Substitutions in an antibody Fv modelled against the IS66 accessory protein TnpB

The target is the bacterial IS66 family insertion sequence element accessory protein TnpB: MFNFSSSLRIYLCVDPTDMRKAFNGLYAIAKHQLDLNPMDGSLFLFANRRRDRVKLLYWDGTGFWVLAMRLEKGTFWWPGRTEANHTKWS

The starting Fv, with its heavy chain (HC) and light chain (LC) each numbered sequentially, is: VH: EVQLQQSGTVLARPGASVKMSCEASGYTSILTYAHWVKQRPGQGLEWIGAIFPVLGVTSYIQKFKGKAKLTAVTSTTSVYMELSSLTNEDSAVYYCTLGGLTGQIDYWGQGTLVTVSA VL: EIVLTQSPVTLSVTPGDSVSLSCRASRDISDRLHWFQQTSHESPRLLIKYTDTLESGIPSRFSGSGSGTDFTLSINSVETEDFGMYFCQQNRDMTATFGGGTKLEIK

Modelled complex:
């Protein structure tokens, strides 16, 4: 299990993400679409349109990790644009 | 073992506000939703709302919009609910609950009793 | 807002009987229906998630079925510890609601 910092910043991409994307694709979304720094140690969360798959992008100082999960039942509760398109925890 | 410890019994007057707390231990994921549930004596369960503590994003059932306010601390170990403009109808046990990103309720706290009387 | 209607309100049975509790949703909730038990003045506990998935540690005499708007909790051979309240809950669309509950009581 990864040992994330207690001050971990987490960003969630509100718009659906194509789950065929991996390291470079998710990097491009975080960098160019979200206008964030994919390499500052933040955790980036991406989900497909159906909300049954999620990928996490994380830079650990040396390399990128992509963690993927598929729900066998149910869907993720994913915030809409009016709530948290990229907002950090207040 | 996951434990949700809620703050103690509240005695309040009509019109006042109350803020209660819930602290999680033994649960290691920060990717969680915390939910609050109301139960008046001898009655059923009412879902109030949920918070994703990491982002501070909240969702409420319509009945409780403006009545309840959910907040969380940046460390994600504690969540809070404030009830405003208390009336006798707010006298109930309020449960804190926790679950993953699907919005599933997995764990329940012991409940906080709120009694509103003149 | 999605309304869940549970029936019957009260179900009186003798230990050993098999029973079914109904939960009906006002809108399609796919399989996103969960069942909770509250036996005494303690906190509820999760029995079944996503219609038919039994939570770890719950006896196999409990089972769930249904889809869409019509859901059933079944208890095969009720035991004395099973008496209490049963609530269904849905969690579609970033909110949740509970049904009104069914009281399972000894006849």
């Amino acid at each position: 299990m990864f040992n994330f910092s207690s001050s971990l910043r987490i960003y969630l991409c509100v718009d659906p993400t194509d789950m065929r994307k991996a390291f470079n694709g998710l990097y491009a979304i975080a960098k160019h679409q979200l206008d964030l720094n994919p390499m500052d140690g933040s955790l980036f969360l991406f989900a497909n349109r159906r909300r049954d798959r999620v990928k996490l992008l994380y830079w650990d100082g040396t390399g990128f990790w992509v963690l993927a999960m598929r729900l066998e039942k149910g869907t993720f509760w994913w915030p809409g644009r009016t709530e948290a398109n990229h907002t950090k925890w207040s | 073992e996951v434990q949700l410890q809620q703050s103690g019994t509240v005695l309040a007057r009509p019109g006042a506000s109350v803020k209660m707390s819930c602290e999680a231990s033994g649960y290691t994921s920060i990717l969680t939703y915390a939910h609050w549930v109301k139960q008046r004596p001898g009655q059923g369960l009412e879902w109030i709302g949920a918070i994703f503590p990491v982002l501070g994003v909240t969702s409420y059932i319509q009945k409780f919009k403006g009545k309840a306010k959910l907040t969380a601390v940046t460390s994600t170990t504690s969540v809070y609910m404030e009830l405003s403009s208390l009336t006798n109808e707010d006298s109930a046990v309020y449960y804190c609950t926790l679950g993953g990103l699907t919005g599933q309720i997995d764990y329940w706290g012991q409940g906080t009793l709120v009694t509103v009387s003149a | 807002e999605i309304v869940l209607t549970q029936s019957p309100v009260t179900l009186s049975v003798t230990p050993g009987d098999s029973v079914s509790l109904s939960c009906r949703a006002s809108r399609d909730i796919s399989d996103r229906l969960h069942w909770f038990q509250q036996t005494s003045h303690e906190s509820p506990r999760l029995l079944i998630k996503y219609t038919d998935t039994l939570e770890s540690g719950i006896p196999s005499r409990f089972s769930g079925s249904g889809s869409g708007t019509d859901f059933t909790l079944s208890i095969n051979s009720v035991e004395t510890e099973d008496f209490g309240m049963y609530f269904c809950q849905q969690n579609r669309d970033m909110t949740a609601t509970f049904g009104g509950g069914t009281k399972l009581e000894i006849k």

All structures and outcomes here are predictions from a structural model, plausible but never measured.

Step 1 combines HC Ile30Met, Tyr33Phe, Leu55Ile and Leu101Pro. Ile30 grazes target Leu8 and Ile10, and Leu55 packs against Ile10 and Leu12. Tyr33 packs on target Trp77 and hydrogen-bonds to its backbone, while Leu101 rests on Phe76 and forms a backbone-to-backbone hydrogen bond with Trp77. The set is predicted to be harmful and is dropped. No reliable pose emerges. Phenylalanine lacks a hydroxyl and proline a backbone NH, so either could cost a bond to Trp77.

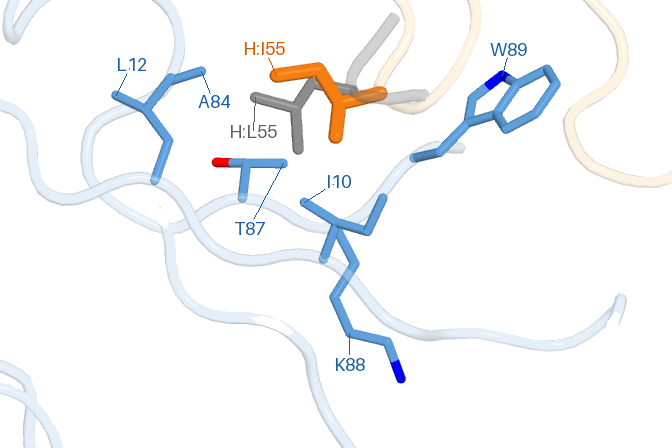
HC Leu55Ile laid onto the earlier pose near target Ile10, Leu12 and Trp89, with the old side chain gray, the new one orange and target residues blue. In every panel, a dashed line is a polar contact in that particular model; the text follows the consensus of the predictions, so the two can differ.

Step 2 pairs HC Val57Thr with Leu101Thr. Val57 lies against target Pro79, Glu83 and Ala84, and Leu101 against Phe76. Predicted affinity is much lower, so the starting design remains the running best. The model cannot place the variant confidently. Both substitutions put a polar group where a hydrophobic side chain was packing, which may explain the loss.

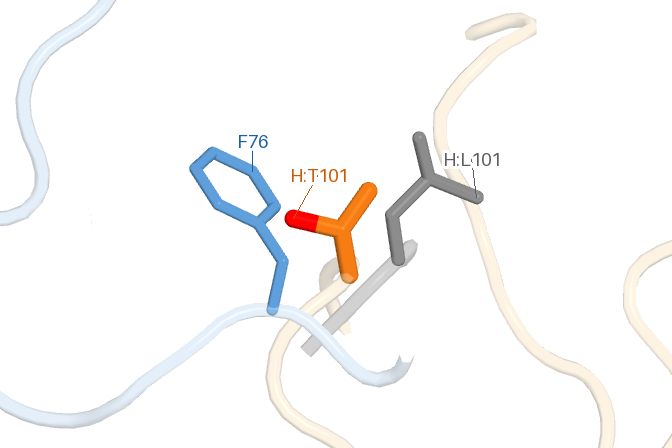
HC Leu101Thr beside target Phe76.

Step 3 makes HC Thr28Leu, Leu31Pro, Phe52Ile and Gly56Pro. The old residues only brush the target: Thr28 at Met1, Leu31 at Leu45 and Leu56, Phe52 at Leu12, and Gly56 at Trp89. The combination is expected to hurt and is discarded. Its pose is uncertain, but the prolines could distort the first and second HC binding loops.

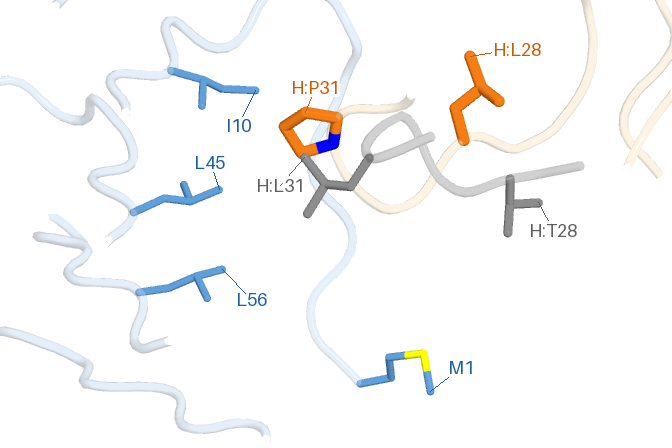
HC Leu31Pro and Thr28Leu with target Met1, Ile10, Leu45 and Leu56.

Step 4 tests HC Leu101Ile alone, at the residue that packs on target Phe76 and bonds to the Trp77 backbone. Predicted binding is reduced, and leucine stays. There is no dependable pose to inspect. Isoleucine is similarly hydrophobic but branches closer to the backbone, as threonine does, so shape probably matters here.

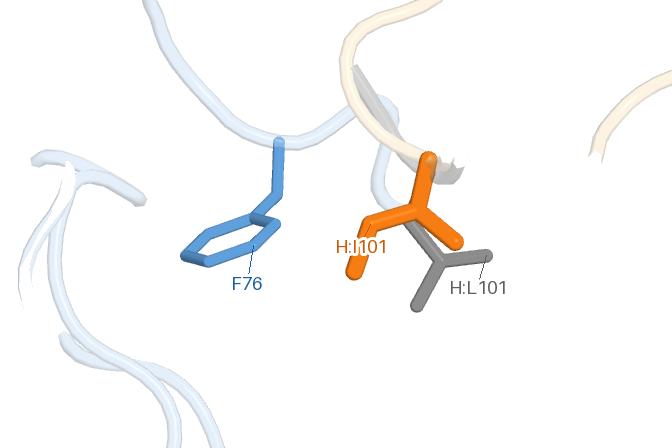
HC Leu101Ile beside target Phe76.

Step 5 joins HC Leu31Arg and Phe52Ile, replacing light contacts with target Leu45 and Leu56 and with Leu12, respectively. The pair is predicted to be very harmful and is rejected. Again the pose is unresolved. A charge facing the target's hydrophobic strand residues is a plausible cause, though the lost aromatic ring may contribute.

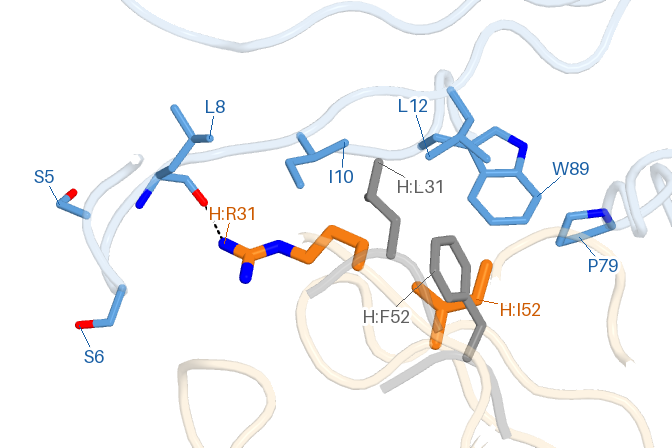
HC Leu31Arg and Phe52Ile with target Leu8, Ile10, Leu12 and Trp89.

Step 6 introduces HC Thr102Ile and LC Asn91Trp. Thr102 packs on target Leu71 and Thr75, Asn91 packs on Trp77, and both hydrogen-bond to Trp77 through their backbones. Predicted affinity is far lower, and neither is kept. The model finds no convincing arrangement, perhaps because the larger side chains crowd the space that target Trp77 occupies.

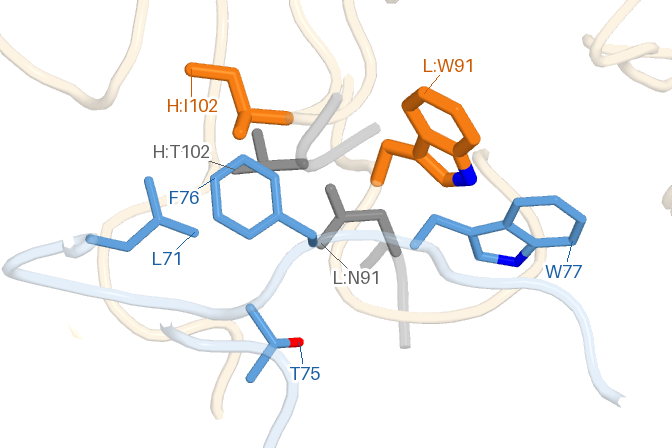
HC Thr102Ile and LC Asn91Trp around target Leu71, Thr75, Phe76 and Trp77.

Step 7 makes only LC Thr53Trp, replacing a residue that hydrogen-bonds to target Lys73. Predicted binding is improved, and this becomes the running best. Trp53 packs against target Glu72 and Lys73. Nearby, LC Asp31 gains packing on Lys73, LC Arg32 on Gly74, and the LC Tyr50 backbone bonds to Lys73, although HC Thr102 leaves Thr75. The broad ring probably suits the long aliphatic parts of these charged target side chains.

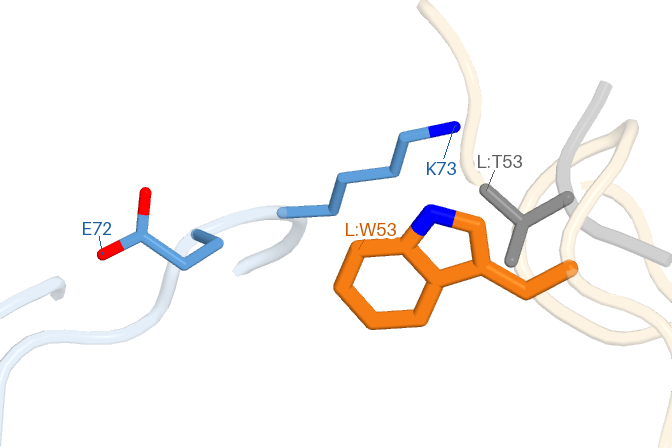
LC Thr53Trp beside target Glu72 and Lys73.

Step 8 brings in HC Ile30Arg and Val57Trp, whose old side chains now pack on target Ile10 and Pro79, respectively. The pair is expected to help and is carried forward. Arg30 packs on target Ser6 and hydrogen-bonds to the backbones of Ser5, Ser6 and Leu8, while Trp57 keeps the Pro79 contact. Arginine's reach and hydrogen-bond donors suit exposed loop carbonyls, and aromatic rings sit well on proline, so either could be responsible.

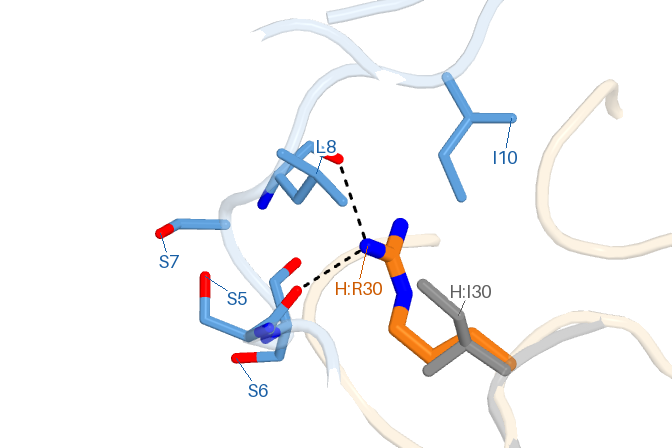
HC Ile30Arg with target Ser5, Ser6, Ser7, Leu8 and Ile10.

Step 9 combines HC Val54Ala, at a residue packing on target Ile10, with LC Thr95Ile, at one just touching Trp77. Predicted affinity is higher, and both join the running best. Each position keeps its contact, while HC Leu31 gains packing on target Leu43 and HC Leu55 on Ile10. The smaller alanine may let these leucines settle closer, though its effect is not isolated.

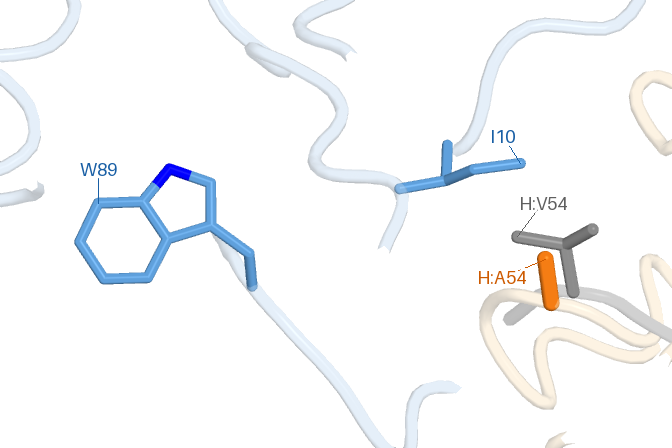
HC Val54Ala near target Ile10 and Trp89.

Step 10 makes HC Leu31Ile and Tyr33Phe. Leu31 now packs among target Ile10, Leu43 and Leu45, and Tyr33 still packs on and bonds to Trp77. Predicted binding is sharply reduced, so both are dropped. Ile31 retains only Leu43, and Phe33 keeps its packing but loses the hydrogen bond. HC Trp57 gains contact with Trp77, apparently too little to offset the poorer fit and missing hydroxyl.

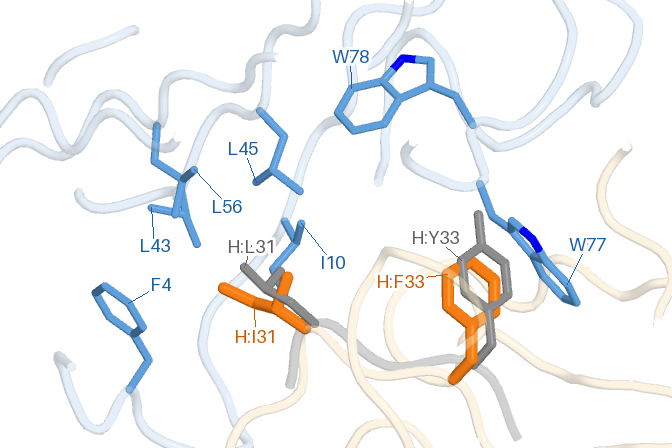
HC Leu31Ile and Tyr33Phe with target Ile10, Leu43, Leu45 and Trp77.

Step 11 changes four HC residues: Arg30Glu, Tyr33Trp, Gly56Ser and Gly103Val. Arg30 bonds to the backbones of target Ser6 and Leu8, Tyr33 bonds to that of Trp77, and the glycines skim Asn85 and Trp77, respectively. The set is expected to hurt badly and is discarded. No trustworthy pose results. Glutamate cannot donate arginine's hydrogen bonds, and extra bulk around Trp77 could add to the damage.

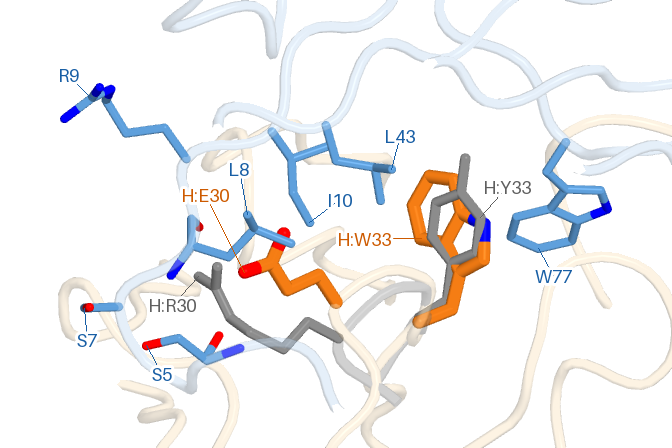
HC Arg30Glu and Tyr33Trp laid onto the earlier pose near target Ser5, Leu8, Ile10 and Trp77.

Step 12 tries HC Leu31Val, Leu55His and Gly103Asp with LC Trp53Thr. Leu31 packs on target Ile10, Leu43 and Leu45, Leu55 on Ile10 and Leu12, and Trp53 on Glu72 and Lys73, while Gly103 grazes Trp77. Predicted affinity is much lower, and the running best stands. With the pose uncertain, blame is hard to assign, but a shorter residue at 31 and a more polar one at 55 could both weaken hydrophobic packing.

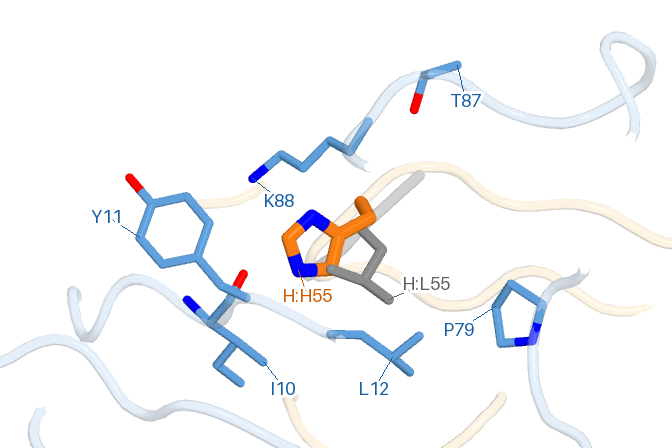
HC Leu55His laid onto the earlier pose near target Ile10, Leu12 and Pro79.

Step 13 pairs LC Tyr50Leu with Met94Tyr. Tyr50 packs on target Lys73 and Gly74 and bonds to Lys73 through its backbone, while Met94 lies against Trp77 and Trp78. The pair is predicted to be harmless but brings no clear gain, so it is not kept. Leu50 loses only Gly74, and Tyr94 adds hydrogen bonds to target Arg51 and the Trp78 backbone. HC Thr102 trades its bond to Trp77 for packing on Thr75. Gains and losses may simply cancel.

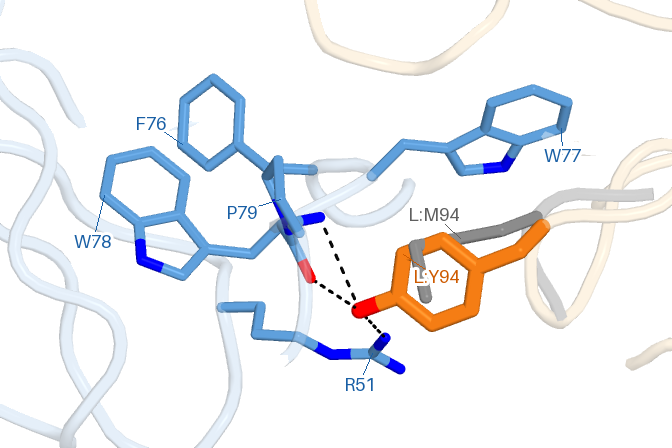
LC Met94Tyr with target Arg51, Trp77 and Trp78.

Step 14 combines HC Leu55Ile, Gly56Thr and Gly103Asp with LC Asn91Ser. Leu55 packs on target Ile10 and Leu12, the glycines lightly touch Asn85 and Trp77, and Asn91 packs on and bonds to Trp77. These substitutions are predicted to be strongly harmful and are rejected. Ile55 and Ser91 keep the old contacts, Ile55 adds target Thr87, Thr56 brushes Trp89, and Asp103 packs on Trp77. HC Thr102 loses its bond to Trp77, as it did without net cost in step 13. The contacts explain little, though burying a charge or losing glycine's flexibility could be costly.

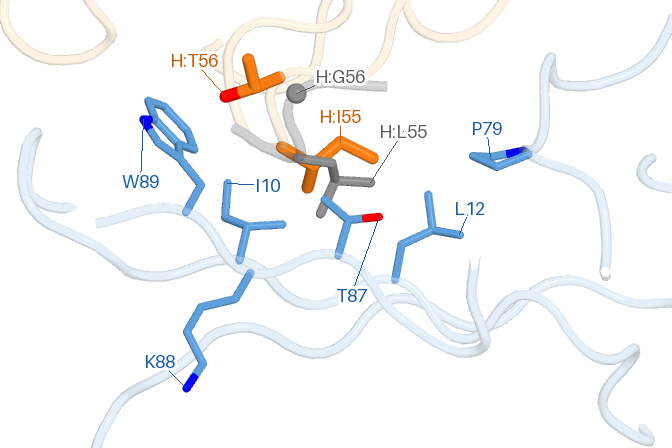
HC Leu55Ile and Gly56Thr with target Ile10, Leu12, Thr87 and Trp89.

Step 15 makes HC Leu31Arg, at the contact with target Ile10, Leu43 and Leu45, and LC Tyr50Trp, at the contact with Lys73 and Gly74. Predicted binding is greatly reduced, and neither is retained. Trp50 preserves the tyrosine's contacts, but Arg31 only grazes Ile10 and Trp89, and HC Arg30 loses its hold on Ser6 and Leu8. HC Phe52 and Ala54 now meet target Trp89, and HC Leu55 meets Pro79. This suggests that the hydrophobic patch excludes the charge and the heavy chain shifts.

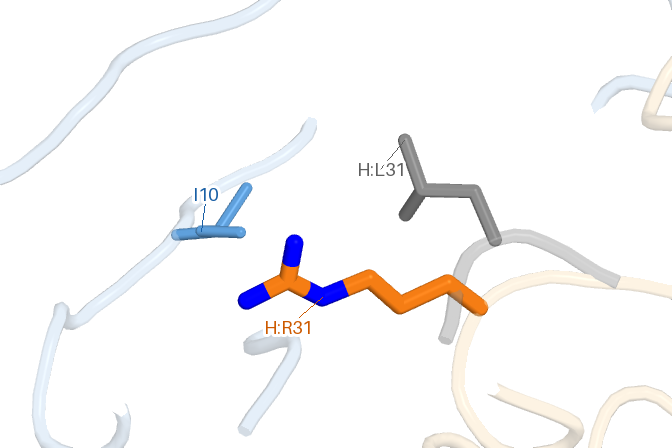
HC Leu31Arg near target Ile10, with the old binder laid onto the new pose.

Step 16 introduces HC Thr102Val and LC Ile95Leu. Thr102 packs on target Leu71 and bonds to Trp77 through its backbone, while Ile95 scarcely touches Trp77. Predicted binding is essentially unchanged, and the running best stays. Val102 keeps both interactions and adds Phe76, and Leu95 remains marginal. Valine matches threonine's shape, so the hydroxyl seems dispensable.

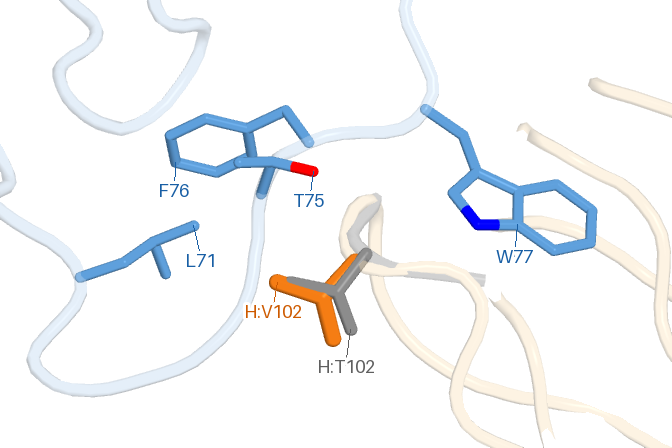
HC Thr102Val with target Leu71, Thr75, Phe76 and Trp77.

Step 17 makes HC Thr32Ala with LC Asp31Glu, Arg32Lys and Trp53Thr. HC Thr32 has no stable target contact. LC Asp31 packs on target Lys73, Arg32 packs on Gly74 and bonds to Thr75, and Trp53 covers Glu72 and Lys73. The set is predicted to be helpful and is adopted. Glu31 hydrogen-bonds to the Gly74 backbone, Lys32 keeps arginine's contacts and adds packing on Thr75, and Thr53 again bonds to Lys73. Ala32 makes no steady contact. Elsewhere, HC Leu55 gains target Ser90, HC Ala54 leaves Ile10, and LC Tyr50 loses its bond to Lys73. A better polar fit to this target loop may outweigh losing the tryptophan, but no single substitution can be credited.

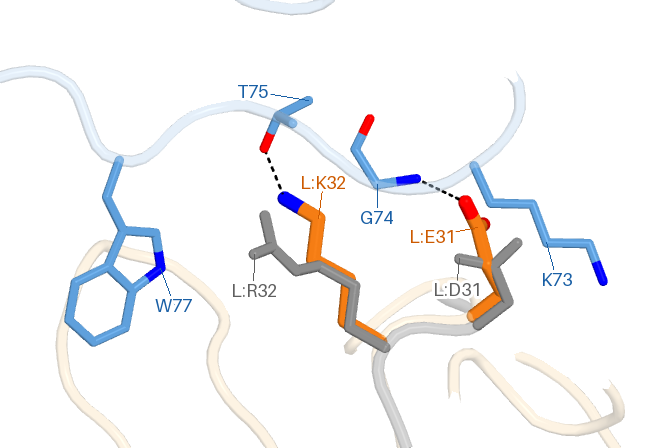
LC Arg32Lys and Asp31Glu with target Lys73, Gly74, Thr75 and Trp77.

The step 17 design is the best overall, with a confidently modelled interface and far higher predicted affinity than the start. It carries HC Ile30Arg, Thr32Ala, Val54Ala and Val57Trp, and LC Asp31Glu, Arg32Lys and Thr95Ile: VH: EVQLQQSGTVLARPGASVKMSCEASGYTSRLAYAHWVKQRPGQGLEWIGAIFPALGWTSYIQKFKGKAKLTAVTSTTSVYMELSSLTNEDSAVYYCTLGGLTGQIDYWGQGTLVTVSA VL: EIVLTQSPVTLSVTPGDSVSLSCRASRDISEKLHWFQQTSHESPRLLIKYTDTLESGIPSRFSGSGSGTDFTLSINSVETEDFGMYFCQQNRDMIATFGGGTKLEIK

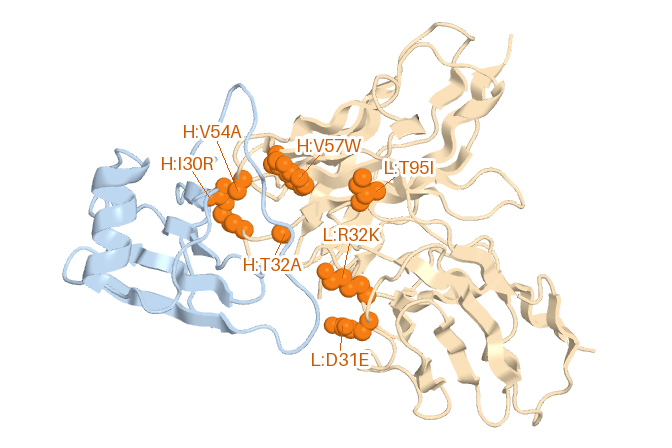
The whole final complex, with the target pale blue, the binder pale orange and side chains that differ from the start as orange spheres.

The predictions favor a binder that surrounds target Trp77 with HC Tyr33, His35, Trp47 and Trp57 and LC Asn91 and Met94. They favor keeping the hydroxyl of HC Tyr33, leucine at HC 101 against target Phe76, and a compact threonine or valine at HC 102. The hydrophobic patch of target Ile10, Leu12, Leu43 and Leu45 appears best served by leucines at HC 31 and 55, with a small residue at HC 54.

At the edges, the favored designs have arginine at HC 30 for the backbone of target Ser6 and Leu8, and tryptophan at HC 57 over Pro79. The target loop from Lys73 to Thr75 is met by polar LC Glu31, Lys32 and Asp52, the last forming a salt bridge with Lys73, while LC 53 takes threonine or tryptophan depending on context. The predictions argue against branching near the backbone at HC 101. Less certainly, since these substitutions came in groups, they also disfavor charge or such branching at HC 31, prolines in the HC binding loops, replacing HC Gly56 or Gly103, and a bulky residue at LC 91.